How does a binder hold on to a surface that is part strand and part helix? A strand offers backbone hydrogen bonds that demand alignment, while helices present oily, polar and charged side chains that each need a suitable partner. This is the problem posed by our site on coenzyme PQQ synthesis protein D (PqqD) from Paenibacillus.

The target sequence is: MASYIHKEKFEVLELDGESVILNADAFMVTTLNEVGSFCWSLLHEPCTIRQMIQTVQTHYAVEDESIEQDIEQFVTHLMDCGLIRHAS

The binder, a nanobody, starts as: QVQLQESGGGLVQAGGSLRLSCAKSGRTSGPLNMGWFRQAPGKEREFVAAISPNGFITNYADSVKGRFTILRDKGMNTAYLQMNSLEPEDTAVYYCAAGLILSPREEAWEFWGQGTQVTVSS

In silico complex, binder last:
């Protein structure tokens, strides 16, 4: 039931529905594809993995069960990259 | 057990291009992230690029963004590193890595290839 929110300190560039996030502290550039960018936009406010899954399924009008695993991995990867934090 | 085999390294002139491939084989319990690290003579191994299994996320070291592109086939068993605008400073042994954690830190990666040499001459 943890909720997540992106950290506000990163420069983000959007182009053609994709996002580029500059993480100067880690000397990394992270690129998010269209679906990843959409999920990233939901993290402007506290968001749980369940809420994100439901929002993606509604937005893309899909019931593909693989999207749930993809979103769980996505959130985990953003945490590992230091781009998001627990919002509590 | 997962095995990784790099290929595509070689000698190239500055400004040139190379494409590295990494073939992953062996049984896994789930999809793995794939990445590339490199080690120049006398230096520590450093992160180059990584890609999540579904392609949602790609990460690059600052030094290679815009010149290198990491790609992954739909079967999730082969990753590629397209290297353009190569500079002599890109000379290194390039290692493929795979693991459950998508991180710039090498200790987070569980499986490693044996490396392929890339040499960029001026």
């Amino acid at each position: 039931m943890a909720s997540y929110i992106h950290k506000e300190k990163f420069e983000v560039l959007e182009l053609d529905g994709e996002s580029v996030i500059l993480n100067a502290d880690a000397f990394m550039v992270t690129t998010l594809n269209e679906v990843g960018s959409f999920c990233w936009s939901l993290l402007h406010e506290p968001c749980t993995i369940r809420q994100m899954i439901q929002t993606v399924q509604t937005h893309y009008a899909v019931e593909d069960e693989s999207i749930e695993q993809d979103i769980e991995q996505f959130v985990t990867h953003l945490m590992d990259c230091g781009l998001i934090r627990h919002a509590s | 057990q997962v095995q990784l085999q790099e290929s595509g390294g070689g000698l190239v002139q500055a400004g040139g291009s190379l494409r590295l491939s990494c073939a992953k084989s062996g049984r896994t319990s789930g999809p793995l992230n794939m990445g590339w690290f490199r080690q120049a003579p006398g230096k520590e191994r450093e992160f180059v690029a990584a890609i999540s299994p579904n392609g949602f996320i790609t990460n690059y070291a600052d030094s290679v963004k815009g010149r290198f592109t990491i790609l992954r086939d739909k079967g999730m068993n082969t990753a590629y590193l397209q290297m353009n605008s190569l500079e002599p400073e890109d000379t290194a042994v390039y290692y493929c890595a795979a693991g459950l954690i998508l991180s710039p830190r090498e200790e987070a990666w569980e499986f490693w290839g044996q490396g392929t040499q890339v040499t960029v001459s001026s």

Every structure and every change in binding here is computed, and none is confirmed by measurement. Numbering runs sequentially along each chain and follows no antibody scheme. Each candidate is made from, and compared with, the best design so far, called the reference.

We begin in the binder's CDR2, where Gly55 only grazes the target's Asn33. Is predicted binding better after Gly55Arg, or not? It is far worse. The model finds no reliable bound arrangement, perhaps because this position has little room for a long side chain.

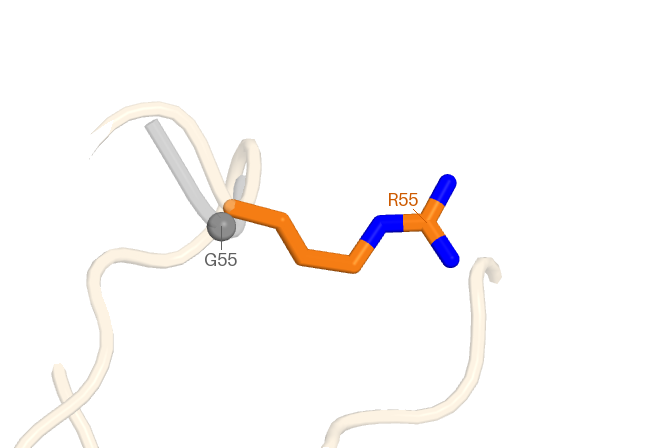
Gly55Arg is shown with the old residue gray and the new one orange; target residues, blue in close-ups, are too distant to be drawn here. Only one of the repeated predictions is pictured each time, with dashes for its possible hydrogen bonds; only those that persist from model to model count as bonds in the text.

The binder has its own Asn33, in CDR1, which hydrogen-bonds to the target's His77. Would Asn33Gly make a stronger or a weaker candidate? Neither; it is predicted to be about equivalent, and the reference stands. The hydrogen bond goes, as does the contact of binder Leu102 with target Cys81, so neither appears essential here.

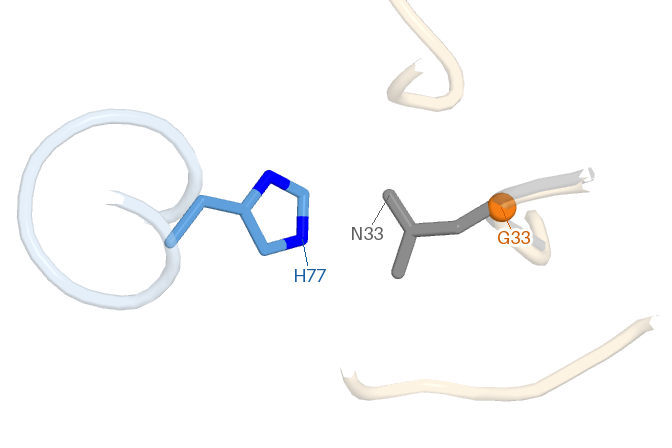
The binder's Asn33Gly is shown with target His77.

Phe56 in CDR2 pairs its backbone with the target's Asn33 and rests against Val35, Asp70 and Phe74. Does Phe56Val reduce affinity? Yes, predicted affinity falls sharply. No convincing complex emerges, and short, branched valine probably cannot span the surface that the ring covers.

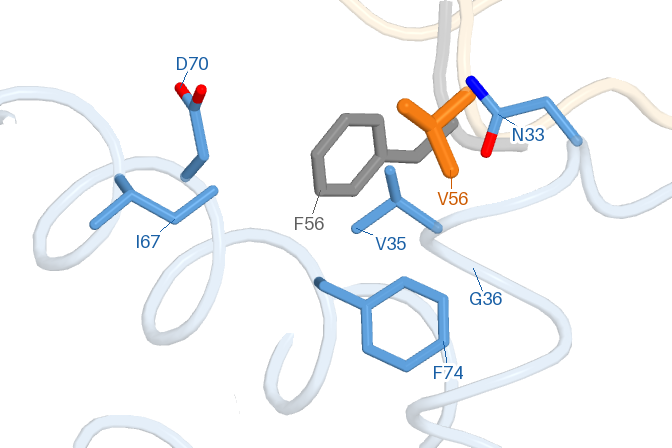
Phe56Val is laid onto the reference pose, among target residues including Asn33, Val35, Asp70 and Phe74.

Further along CDR2, Thr58 bonds backbone to backbone with Thr31 in the target's strand. Is binding better after Thr58Arg, or not? Far better, the prediction says, and this candidate becomes the reference. Arginine makes the same backbone bond, so the contacts do not explain the gain. One possibility is a longer-range attraction to a target that is acidic overall.

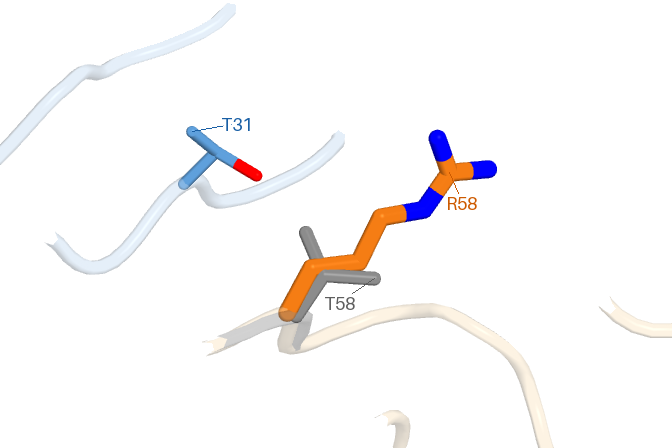
Thr58Arg is shown with target Thr31.

In CDR3, Leu102 lies against the target's helical residues His77 and Cys81. Would the Leu102Arg candidate bind more strongly or more weakly? Much more weakly, by prediction. It has no dependable pose, which suggests that a long, charged side chain suits this patch poorly.

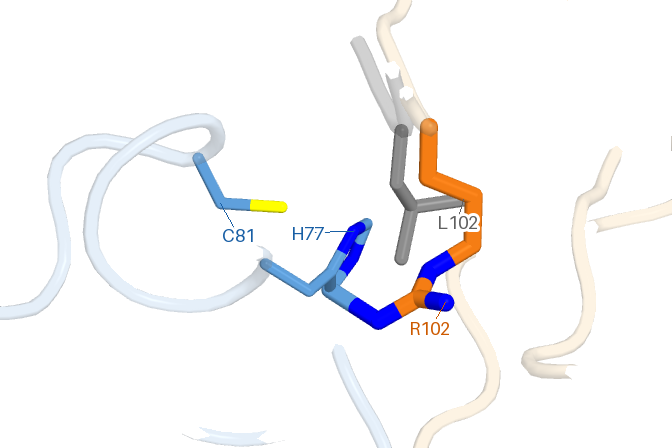
Leu102Arg is shown with target His77 and Cys81.

Asn54 in CDR2 touches the target's Asp70 and hydrogen-bonds to it. Does Asn54Lys reduce affinity? No, predicted affinity increases, and Lys54 joins Arg58 in the reference. Lysine still rests on Asp70 and now forms a salt bridge with it. Pairing opposite charges plausibly outweighs the contact lost between binder Phe56 and target Val35.

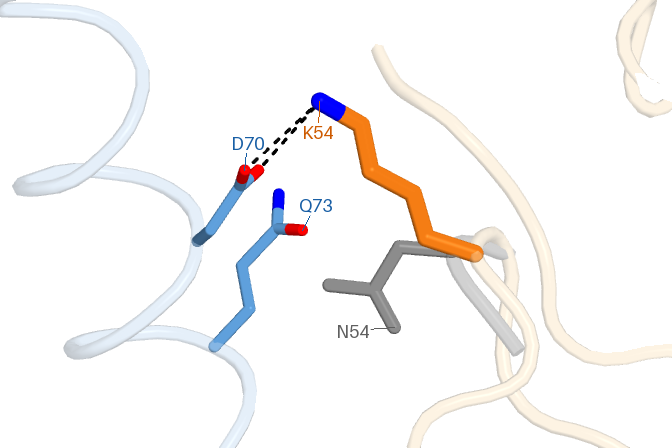
Asn54Lys is shown with target Asp70 and Gln73.

Next door, Gly55 still makes only glancing contact with the target's Asn33. Is predicted binding better after Gly55Ser, or not? Better, yes, so Ser55 is carried forward too. Serine itself hardly meets the target, but binder Phe56 regains its contact with target Val35. A small side chain may steady the loop without crowding it.

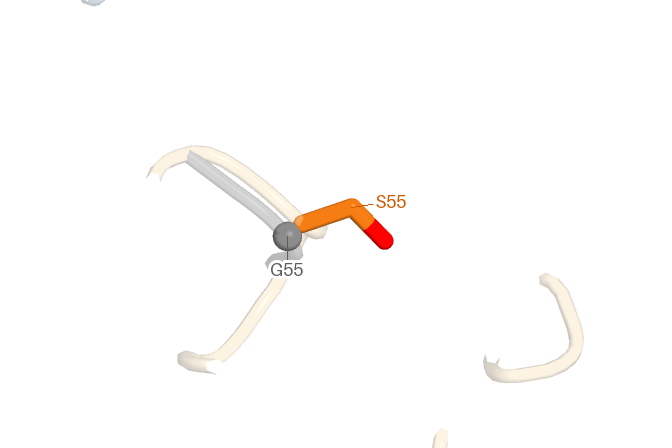
Gly55Ser is shown with no target residue near enough to draw.

Binder Phe56 thus covers the target's Val35, Asp70 and Phe74 again. Would Phe56Leu make a stronger or a weaker candidate? Weaker, the model predicts. Leucine keeps the backbone bond to target Asn33 and touches both that residue and Phe74, but gives up Val35 and Asp70. Oiliness alone seems insufficient without the breadth of the ring.

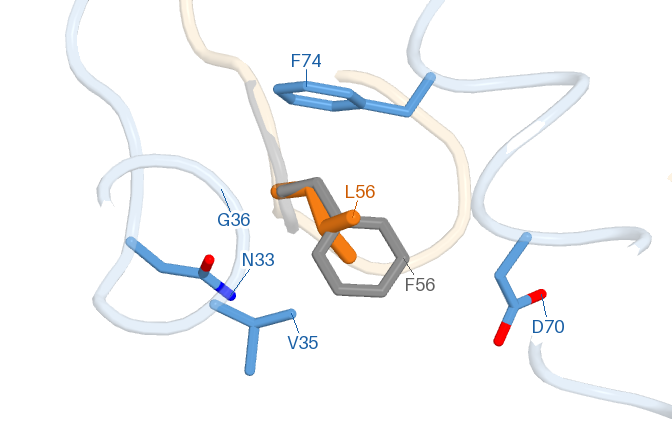
Phe56Leu is shown with target Asn33, Val35, Gly36, Asp70 and Phe74.

The binder's Arg58 holds the target's Thr31 through its backbone. Does Arg58Asn reduce affinity? Yes, computed affinity drops steeply. The binder can no longer be placed with confidence. Asparagine has the same backbone groups to offer, so the side chain apparently matters, perhaps through its charge or its readiness to sit in a strand.

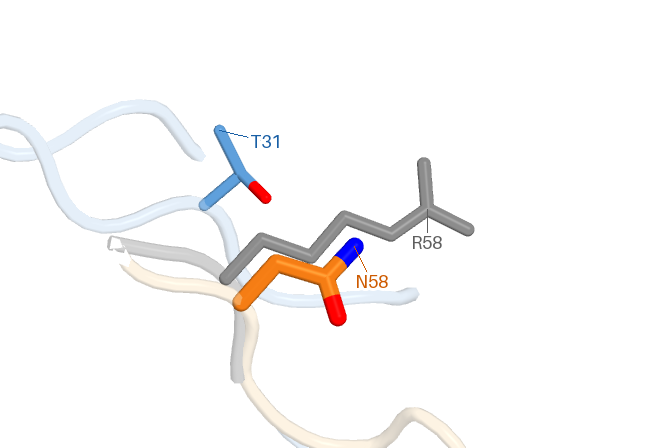
Arg58Asn is shown with target Thr31.

Return to Leu102, seated on the target's His77 and Cys81. Is predicted binding better after Leu102Asn, or not? It is much worse. Asparagine touches His77 and even hydrogen-bonds to it, but leaves Cys81. The new polar bond seems a poor exchange for leucine's nonpolar surface.

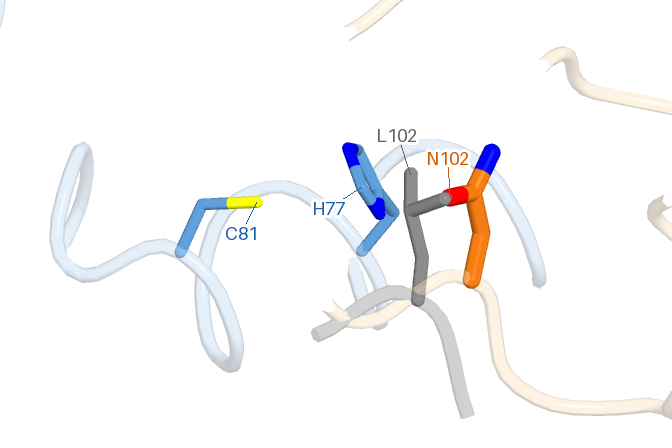
Leu102Asn is shown with target His77 and Cys81.

Asn59 in CDR2 leans on the target's Met28 and hydrogen-bonds to Thr30. Would Asn59Ser make a stronger or a weaker candidate? Far weaker, according to the prediction. Serine preserves the bond to Thr30 but loses Met28, and binder Leu102 slips off target Cys81. The shorter side chain probably leaves this region more loosely packed.

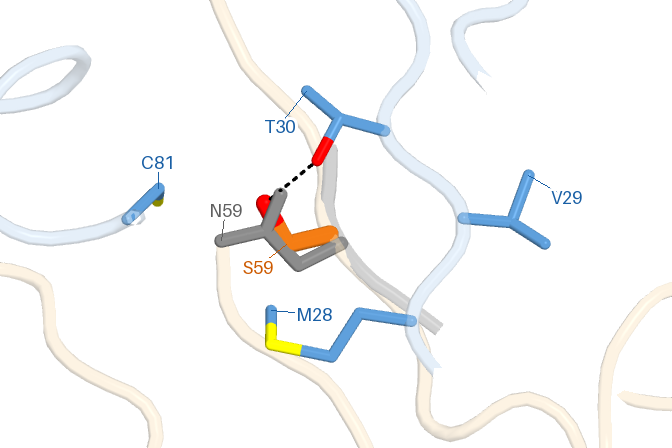
Asn59Ser is shown with target Met28, Val29, Thr30 and Cys81.

Leu102Ile exchanges the leucine on the target's His77 and Cys81 for its isomer. Does that reduce affinity? Yes, the predicted loss is large. No trustworthy pose is found. With size and oiliness nearly unchanged, shape is the likely cause, since isoleucine branches closer to the backbone.

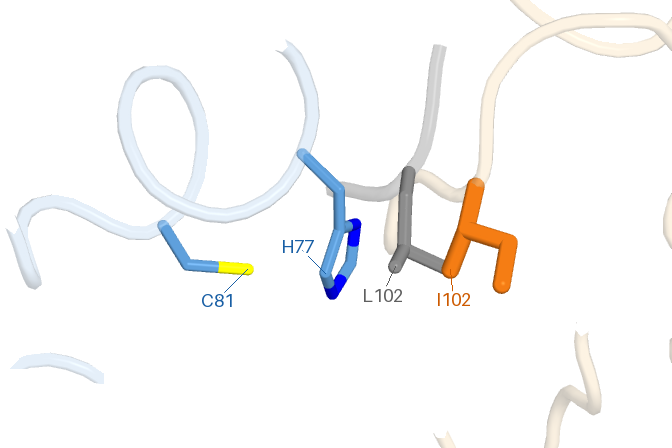
Leu102Ile is shown with target His77 and Cys81.

Leu102Ser puts a small hydroxyl side chain where leucine meets those same target residues. Is modelled binding better, or not? It is far worse. Serine reaches His77 but not Cys81. Binder Ile57 gains contact with target Thr30, and binder Asn59 a hydrogen bond to His77, yet these apparently cannot replace leucine's packing.

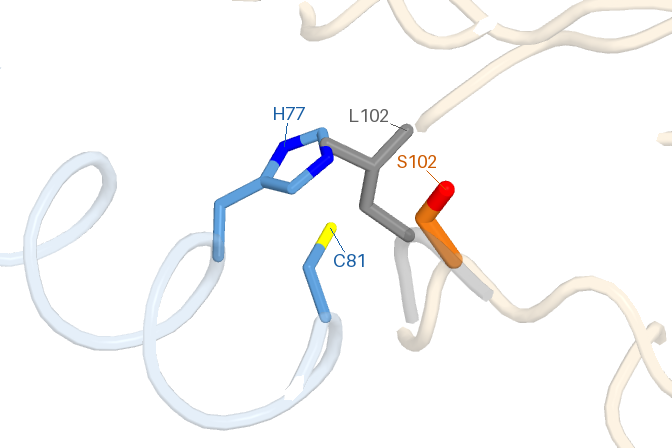
Leu102Ser is shown with target His77 and Cys81.

Back in CDR2, Ser55 just brushes the target's Asn33. Would Ser55Arg make a stronger or a weaker candidate? Much weaker, in the computed comparison. Arginine makes the same faint contact, so the interface offers no clear explanation. Its bulk may disturb the loop.

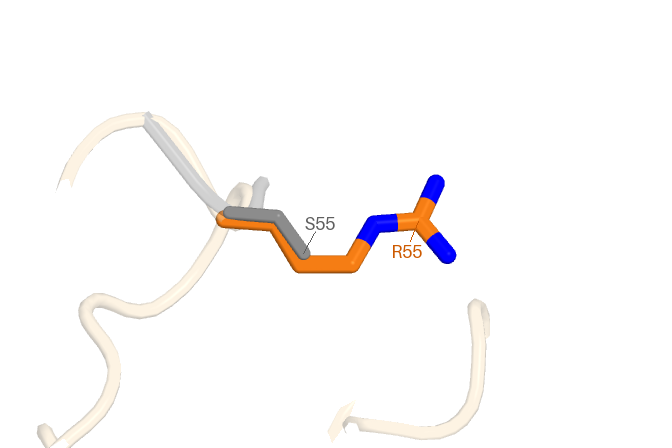
Ser55Arg is shown with no target residue near enough to draw.

Arg58Tyr places an aromatic ring on the residue whose backbone pairs with the target's Thr31. Does it reduce affinity? Yes, predicted affinity decreases greatly. The model settles on no reliable complex. Tyrosine is large and comfortable in strands, so positive charge becomes the more plausible account of arginine's advantage, though no salt bridge is seen.

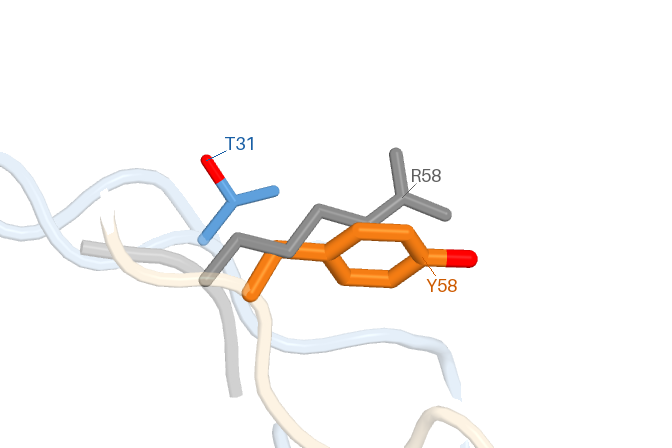
Arg58Tyr is shown with target Thr31.

Consider Ser55 again, at the fringe of the target's Asn33. Is predicted binding better after Ser55Phe, or not? It is worse by a wide margin. The binder's placement becomes uncertain, possibly because a rigid ring cannot fit without displacing CDR2.

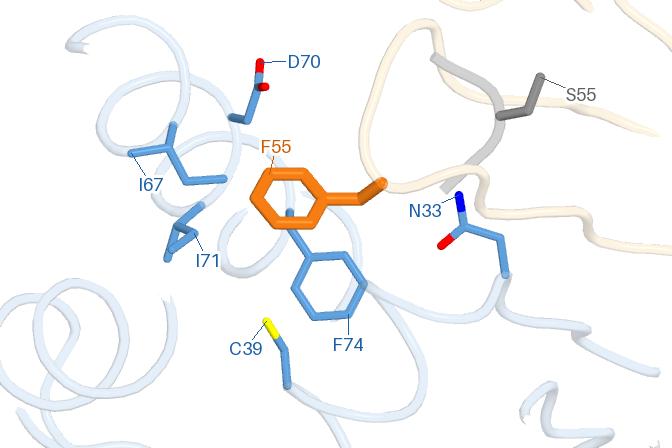
Ser55Phe is laid onto the reference pose, with target Asn33, Cys39, Ile67, Asp70, Ile71 and Phe74.

Ser55Tyr gives the same position, beside the target's Asn33, both a ring and a hydroxyl. Would this candidate be stronger or weaker? Far weaker than the reference, the model predicts. Again no clear pose emerges. Keeping a hydroxyl does not seem to compensate for the added size.

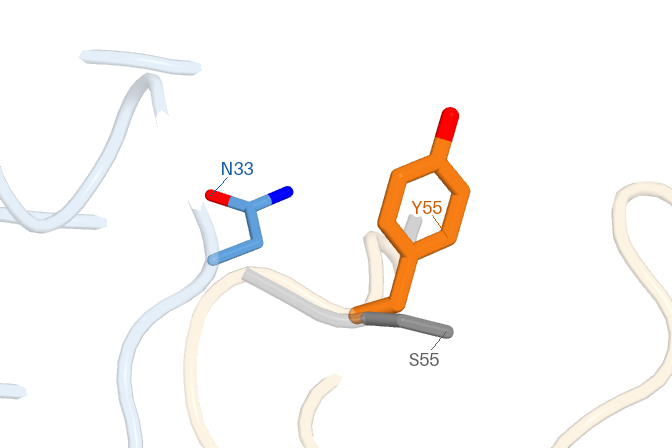
Ser55Tyr is shown with target Asn33.

Now take Leu102Tyr, where leucine packs against the target's His77 and Cys81. Does it reduce affinity? Yes, predicted affinity falls a long way. Tyrosine keeps both contacts, and binder Ile57 and Asn59 now press against target Thr30. However, Ile57 loses the target's Phe74 and Leu78, and binder Ile101 loses target Asp80. The larger ring appears to keep its own seat by shifting the rest of the interface.

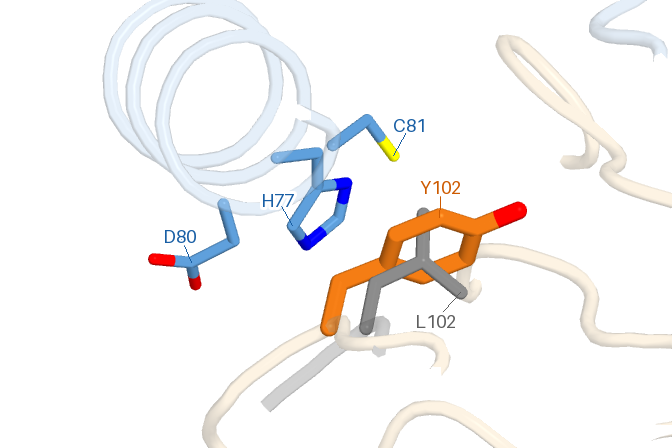
Leu102Tyr is shown with target His77, Asp80 and Cys81.

The best design carries Asn54Lys, Gly55Ser and Thr58Arg, and is predicted to bind far better than the start, with a confidently modelled interface.

Its sequence is: QVQLQESGGGLVQAGGSLRLSCAKSGRTSGPLNMGWFRQAPGKEREFVAAISPKSFIRNYADSVKGRFTILRDKGMNTAYLQMNSLEPEDTAVYYCAAGLILSPREEAWEFWGQGTQVTVSS

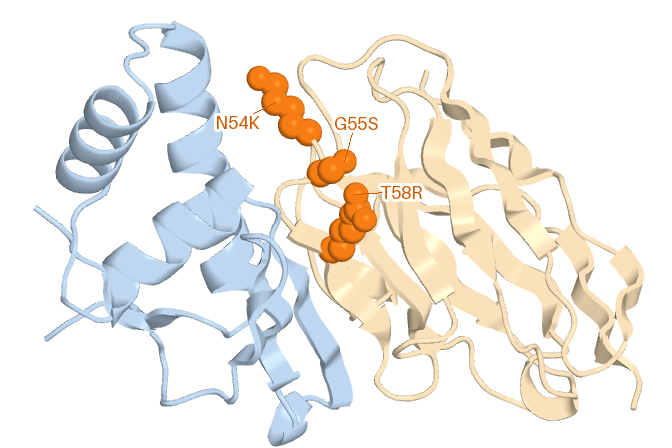
The final complex is shown with the target pale blue, the binder pale orange and the side chains that differ from the start as orange spheres.

So what does this target want? The predictions favor a binder whose Phe56, Arg58, Tyr60 and Asp62 pair backbone to backbone with the target's Asn33, Thr31, Val29 and Phe27, respectively. Alongside that seam, binder Ile57 nestles among the target's Leu32, Phe74, His77 and Leu78, while Ile101 and Pro104 of CDR3 cover target Asp80 and Met28.

Among the binder side chains tried, the predictions favor lysine at 54 to meet the target's Asp70, a small serine at 55 and a broad phenylalanine ring at 56. They also favor arginine at 58, possibly for its charge, asparagine at 59 to reach both target Met28 and Thr30, and leucine at 102 against the helix. They argue against bulk at 55, smaller side chains at 56 or 59, and neutral residues at 58. At 102, charged, polar, aromatic and differently branched replacements all fare poorly, so the shape of a nonpolar side chain seems to count as much as its chemistry.